Biochemist: The FR47-like protein from Pedobacter offers a site where greasy side chains lie among charges and loop backbone. How can a small binder cover the former while satisfying the polar groups?

The target is MTHLLDQPVWNAMLSGNSNLSYGTSRAKYFDKTVSIFADVENQDSDDFQTLYDIIPAGQQIGVFSINIDLKAEPWSGISRIDGLQMTYNHAAKELTGTHIIRPLDISDVPAMLSLTGQMKPGPFFEKTIDFGHYHGIFSNDILVAMAGQRFHPGAFAEISGVCTHPDFTGKGLARQLLLHQIKRIMENDETPFLHVTGTNLNAIKLYESIGFVARTEIYIHILRK

Our 63-residue starting minibinder is MGEFYSGYLDLKIARYANDDEEGDDKIERVAEDIVRRLKERGNDDYPYYLELLEEFREFRKRR

Here is the predicted structure of the unmutated complex.
């Protein structure tokens, strides 16, 4: 393992997200009210067996890997999502946009679930806010856009949870929130990154226009017992 | 304009977080509403969300 972002979930659970992780020294997972993601140190059969022994039956998990073919026995692979990992390696750009951005806290969780709960359940769960740094834009006291942080491996911080109400599209809300998140992360001497499906060319073009650059293909393997 | 949605990958994952028919019905209804609203507004992300909806419908047939 030579780059922290080759195994971002594992390295996040060893470092920036260690307070949200459960498991052993070789096999770690989040509480299911936070995230479905899990990982193991070496992504080999011994380590996947350790994870298998500690995850409740009937629970599906997601595992990030740069390997398109993951041997995760005894887990059964039920799907693979082909993603692109992108990093932001430029100086922070000037903030743009005129909407008021404010931090979100636990009192906002019902509104966050409502905004993302148009796709309930998940990937946003009742405690996903615990990843931190969620911010939102409101219109007439209704939450209409938000973004937050997810995986925090070392000095890399993932921007995630980006959501805009369908009736408020085309107003630059997501862009404004993304620029705000980039500035916040870089002010802490950290590097922003994100994940996007490889076929979502419009999203990739948006991220490139902001200054993100593709780093690697990365795969999310959906596993079940 | 086209800056509406940056969480498309997260939406593809949502189907695996749910384990009941009521939740599946809600996911499908929400995806249908997103597709309709994007189409009405001429948002060029519409085809990606239509693809999501069709993939989810196929996923449900195989549950």
């Amino acid at each position: 393992m030579t780059h922290l972002l080759d195994q971002p979930v594992w390295n996040a659970m060893l470092s920036g997200n260690s307070n949200l992780s459960y498991g052993t020294s070789r096999a770690k997972y989040f509480d299911k009210t936070v995230s479905i993601f899990a990982d193991v140190e070496n992504q080999d059969s011994d380590d996947f067996q350790t994870l298998y022994d500690i995850i409740p039956a009937g629970q599906q998990i997601g595992v990030f890997s740069i390997n398109i073919d993951l041997k995760a026995e005894p887990w059964s692979g039920i799907s693979r999502i082909d993603g692109l990992q992108m990093t932001y390696n430029h100086a922070a750009k000037e903030l743009t946009g005129t909407h008021i951005i404010r931090p979100l806290d636990i009192s906002d969780v019902p509104a966050m679930l409502s905004l993302t709960g148009q796709m309930k359940p998940g990937p946003f769960f009742e405690k996903t806010i615990d990843f931190g740094h969620y911010h939102g834009i409101f219109s007439n006291d209704i939450l209409v856009a938000m973004a937050g942080q997810r995986f925090h491996p070392g000095a890399f911080a993932e921007i995630s949870g980006v959501c805009t109400h369908p009736d408020f599209t085309g107003k630059g809300l997501a862009r404004q929130l993304l620029l705000h998140q980039i500035k916040r992360i870089m002010e802490n001497d950290e590097t922003p990154f994100l994940h996007v499906t490889g076929t979502n060319l419009n999203a990739i073009k948006l991220y490139e226009s902001i200054g993100f650059v593709a780093r690697t293909e990365i795969y999310i393997h959906i596993l079940r017992k | 304009m086209g800056e509406f949605y940056s969480g498309y990958l997260d939406l593809k994952i949502a189907r695996y977080a749910n384990d009941d028919e009521e939740g599946d019905d809600k996911i499908e209804r929400v995806a249908e509403d997103i597709v309709r609203r994007l189409k009405e507004r001429g948002n060029d992300d519409y085809p990606y969300y239509l693809e999501l909806l069709e993939e989810f419908r196929e996923f449900r047939k195989r549950r």

Structural biologist: Every structure here is modelled, and every effect on binding is judged from the predicted interface, not measured. The starting design has no reliable docked position. Each variant is compared with the template, the best design so far.

Biochemist: What comes of K12M+Y16V, both in the binder's first helix?

Structural biologist: It is a poorer predicted binder. The swaps remove a charge and an aromatic ring, but neither version docks convincingly, so contacts can't say why.

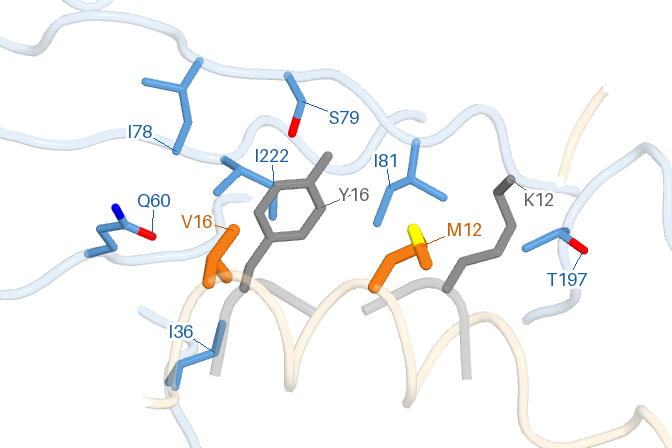
K12M and Y16V near target I78, S79 and I81, with old side chains gray, new ones orange and target residues blue. Dashes in these pictures mark polar contacts in a single prediction; a bond that most other predictions lack is treated as absent in the text.

Biochemist: And A14I+I34T, in the first and second helices?

Structural biologist: That pair is computed to be unfavorable. One position gains bulk and the other polarity, yet the placement remains too uncertain to interpret.

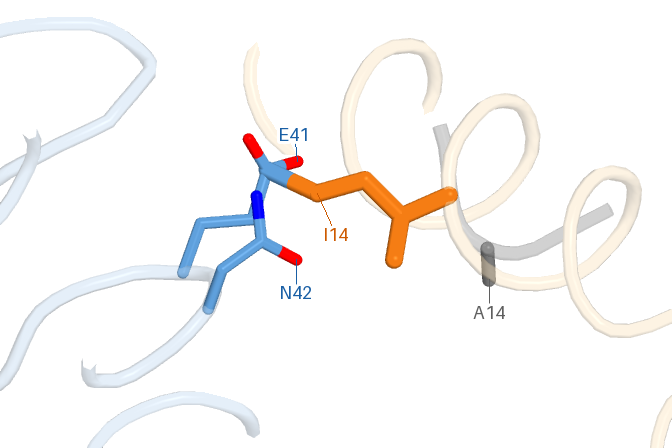
A14I with target E41 and N42, the old binder overlaid on the new pose.

Biochemist: What about K26R+N43S, in the second helix and a loop?

Structural biologist: This is predicted to boost binding, and it becomes the template. A pose emerges with binder R26 grazing target M119 and K120, while S43 makes no lasting contact. Arginine offers more hydrogen-bond donors than lysine, but such light contact hardly explains the gain.

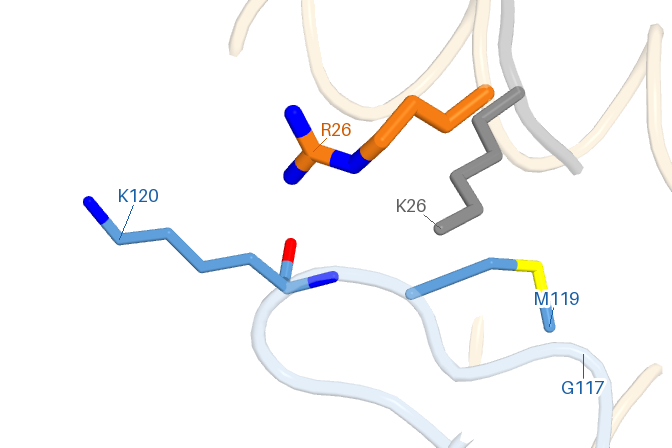
K26R beside target G117, M119 and K120.

Biochemist: How does E3L+R15M fare, in the N-terminal loop and first helix?

Structural biologist: It is a far better predicted binder, so both swaps carry forward. Binder E3 lay against target A203, whereas L3 only brushes target L206. Position 15 has no stable contact either way. Elsewhere, binder Y16 moves from target I78 and S79 to I81, binder Y5 and D19 settle on target A203 and Q60, and binder K12 leaves target T197. The benefit may come from this reseating.

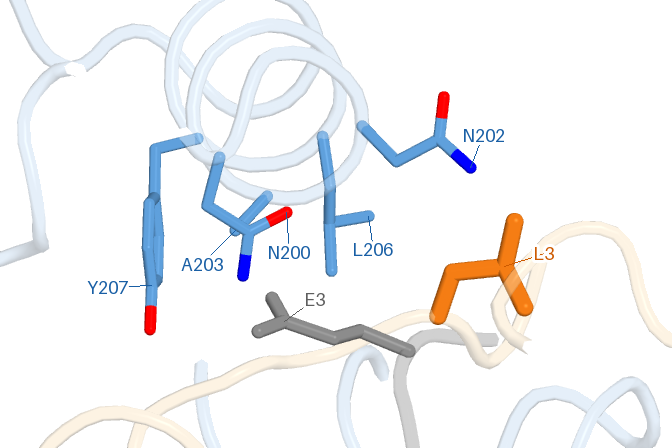
E3L near target A203 and L206.

Biochemist: Take F4D+A17G, in those same two segments.

Structural biologist: They are predicted to diminish binding sharply. Binder F4 had no consistent partner, and D4 merely skims target V162 to T164. Position 17 stays marginal, but glycine may loosen the helix. Farther off, binder R37 and R41 lose contacts with the target's D167 loop.

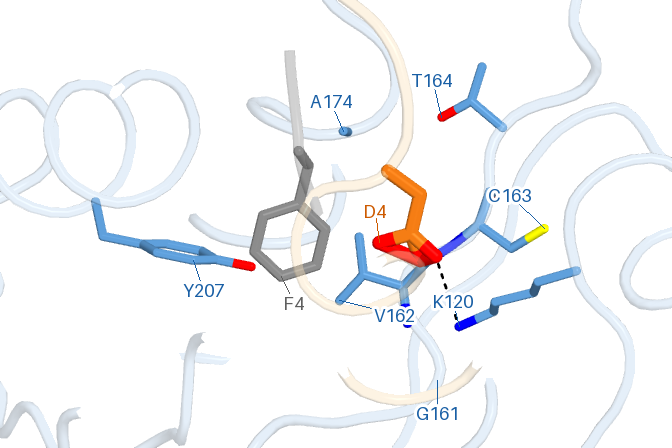
F4D near target V162, C163 and T164.

Biochemist: And I13M+D19N, in the first helix and the following loop?

Structural biologist: The result is a much poorer predicted binder. Binder M13 keeps isoleucine's contacts with target I81 and P123 and adds I36 and F37. However, neutral N19 loses aspartate's hydrogen bond to target Q60, and binder S6 and Y48 leave target V162 and N200. Extra packing in one spot apparently doesn't compensate.

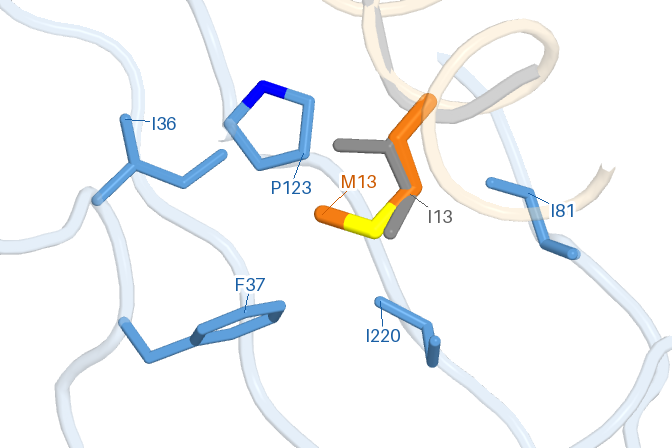
I13M among target I36, F37, I81 and P123.

Biochemist: What does Y5D+I34W do, in the N-terminal loop and second helix?

Structural biologist: It is computed to be unfavorable. Binder Y5 rested on target N202 and A203; D5 contacts V196 and A203 and hydrogen-bonds to N200 and the T197 backbone. Binder position 34 trades a faint touch on target P166 for one on T164, and binder V30 leaves target G117. The new bonds may not repay stripping water from a carboxylate.

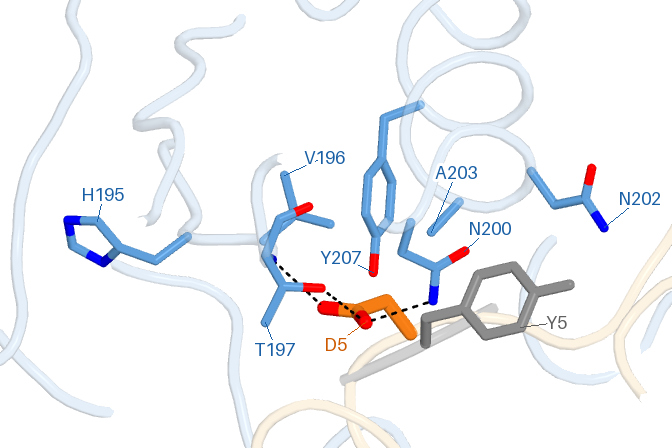
Y5D near target V196, T197, N200 and A203.

Biochemist: How about D19I+R37T, in the loop and the second helix beyond it?

Structural biologist: Predicted binding is greatly diminished. Binder I19 touches target Q60 but cannot hydrogen-bond through its side chain. Binder T37 keeps target P166 but loses arginine's salt bridge to D167. Binder R41 takes over that bridge, while the pose shifts and packing on target I81, M119 and P123 is lost. Either swap could be responsible.

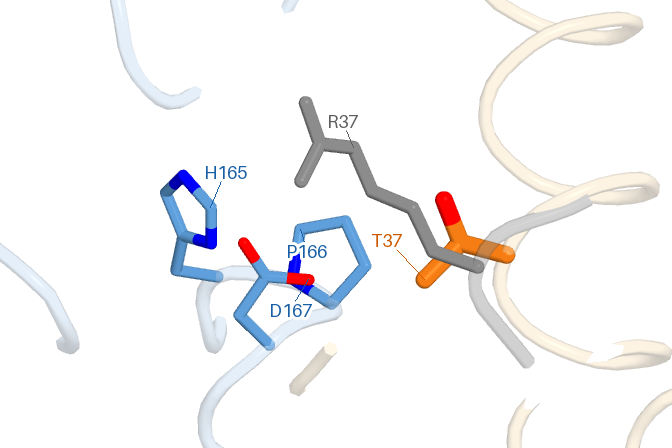
R37T beside target P166 and D167.

Biochemist: And A14E+R26I, one in each of those first two helices?

Structural biologist: That makes a poorer predicted binder. Binder A14 sat against target M119, while E14 meets P123 instead. In the template, binder R26 hydrogen-bonds to target Q118 and the G117 and Q118 backbone; I26 only leans on M119. Losing those donors plausibly costs something, as may placing a charge by nonpolar residues.

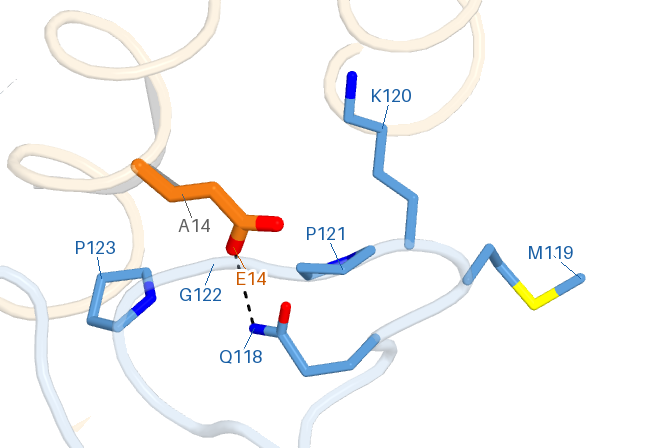
A14E near target M119 and P123.

Biochemist: What happens with Y5V+G7F, both in the N-terminal loop?

Structural biologist: Predicted binding is essentially unchanged, and the template stays. Binder V5 gives up tyrosine's contacts, while F7 packs against target T116, M119 and C163, where glycine just grazed V162. Gain and loss may cancel.

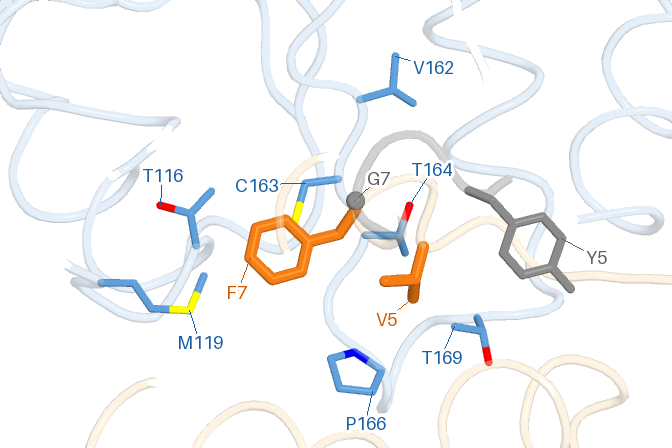
Y5V and G7F with target T116, M119 and C163, the old binder overlaid on the new pose.

Biochemist: And Y5I+R37Y, in that loop and the second helix?

Structural biologist: This pair is computed to be strongly unfavorable. Binder position 5 moves from target N202 and A203 to V162. Binder Y37 keeps target P166 but forfeits the D167 salt bridge, which again passes to binder R41, and binder Y16 and D19 lose packing. Both replacements of R37 accompany large predicted losses, suggesting its charge matters, though neither comes alone.

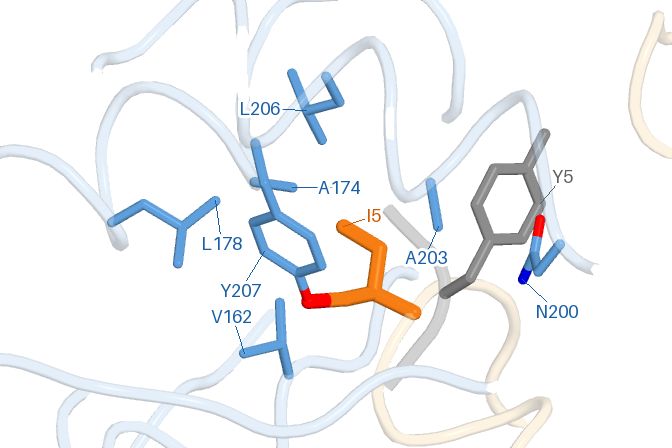
Y5I near target V162 and A203.

Biochemist: What of L9K+L38F, in the first and second helices?

Structural biologist: It is a far poorer predicted binder, with no dependable pose left. Binder L9 lay on target H195, T197 and I220, and binder L38 on target P166. Lysine would bring charge into a snug leucine site, and phenylalanine might crowd the proline.

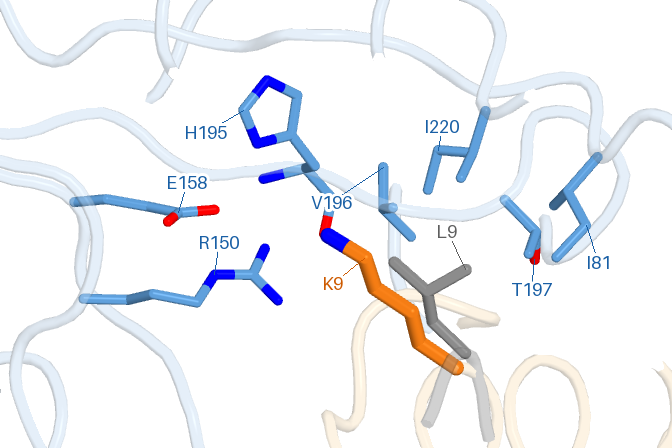
L9K near target H195, T197 and I220, the variant overlaid on the earlier pose.

Biochemist: Then L9F+R26Y, in the same helices?

Structural biologist: These swaps are predicted to diminish binding. Binder F9 keeps leucine's partners. Binder Y26 still bonds to the target G117 backbone and packs on G117 and M119, but loses Q118. Binder Y48 gains target L201, while binder Y5 and V30 lose packing. The ring at 9 seems to fit, so the cost may lie at 26.

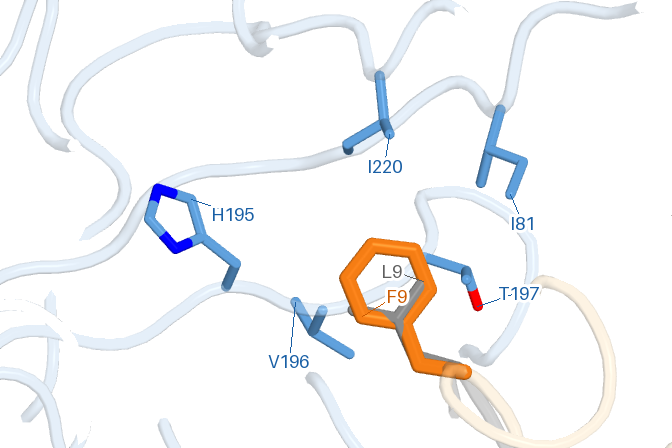
L9F against target H195, T197 and I220.

Biochemist: How about L3A+A31L, in the N-terminal loop and second helix?

Structural biologist: The combination is computed to be favorable and becomes the template. Binder A3 nestles against target S114 and L115, instead of brushing L206. Position 31 has no persistent target contact before or after, so leucine might act through the binder's fold. Binder D20 gains a salt bridge to target K120, and binder Y48 packs on target L201, although Y5, I13 and V30 of the binder shed some packing. Neither swap can be credited separately.

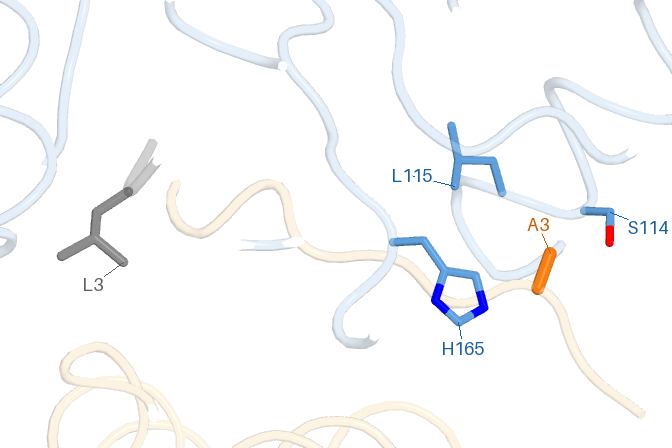
L3A beside target S114 and L115, the old binder overlaid on the new pose.

Biochemist: And Y16R+R41F, in the first and second helices?

Structural biologist: That variant is a much poorer predicted binder. Binder R16 keeps target S79 and I81 and hydrogen-bonds to S79, but loses I222. Binder R41 hydrogen-bonded to target T169 and the backbone of P166, D167 and T169; F41 merely rests on T169. Binder I13 gains packing, while binder L38 leaves target P166. Those lost bonds probably outweigh any relief from repulsion by target K171.

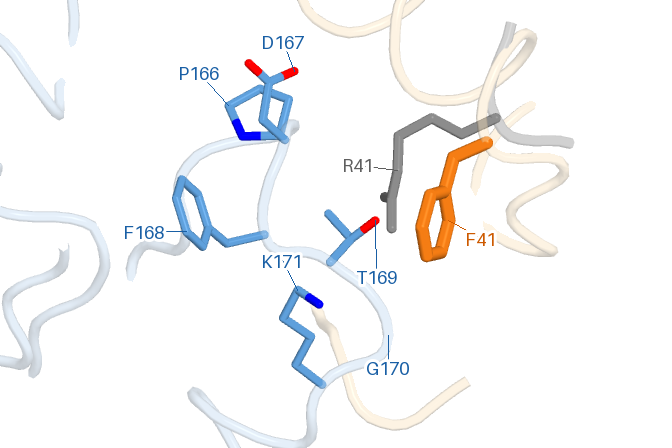
R41F beside target P166, D167, T169 and K171.

Biochemist: Which design comes out best overall?

Structural biologist: The one carrying E3A+R15M+K26R+A31L+N43S relative to the start. It is a far better predicted binder, with a confidently modelled interface.

Its sequence is MGAFYSGYLDLKIAMYANDDEEGDDRIERVLEDIVRRLKERGSDDYPYYLELLEEFREFRKRR

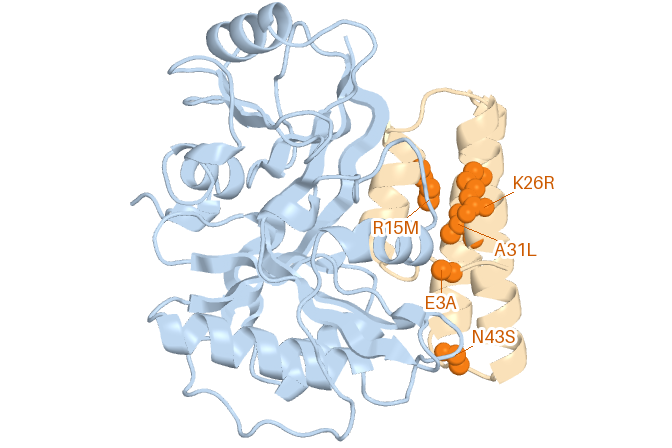
The final complex, target pale blue and binder pale orange, with side chains that differ from the start as orange spheres.

Biochemist: So what does this target want?

Structural biologist: With the caveat that every swap came paired, the predictions favor nonpolar or aromatic packing along the binder's first helix: L9 on target H195 and I220, I13 on target P123, Y16 on target I81 and I222, and L11 and a small A14 on target M119. Binder A3 suits target S114 and L115, binder L38 covers target P166, and binder Y48 lies along target N200 to N202.

For the polar loops they favor arginines: binder R26 at the target G117 backbone, R37 paired with target D167, and R41 bonding to the backbone around it. Binder D20 complements target K120.

They argue against replacing those arginines or binder D19 with neutral residues, putting charge at binder positions 9, 14 or 16, and adding glycine to the first helix.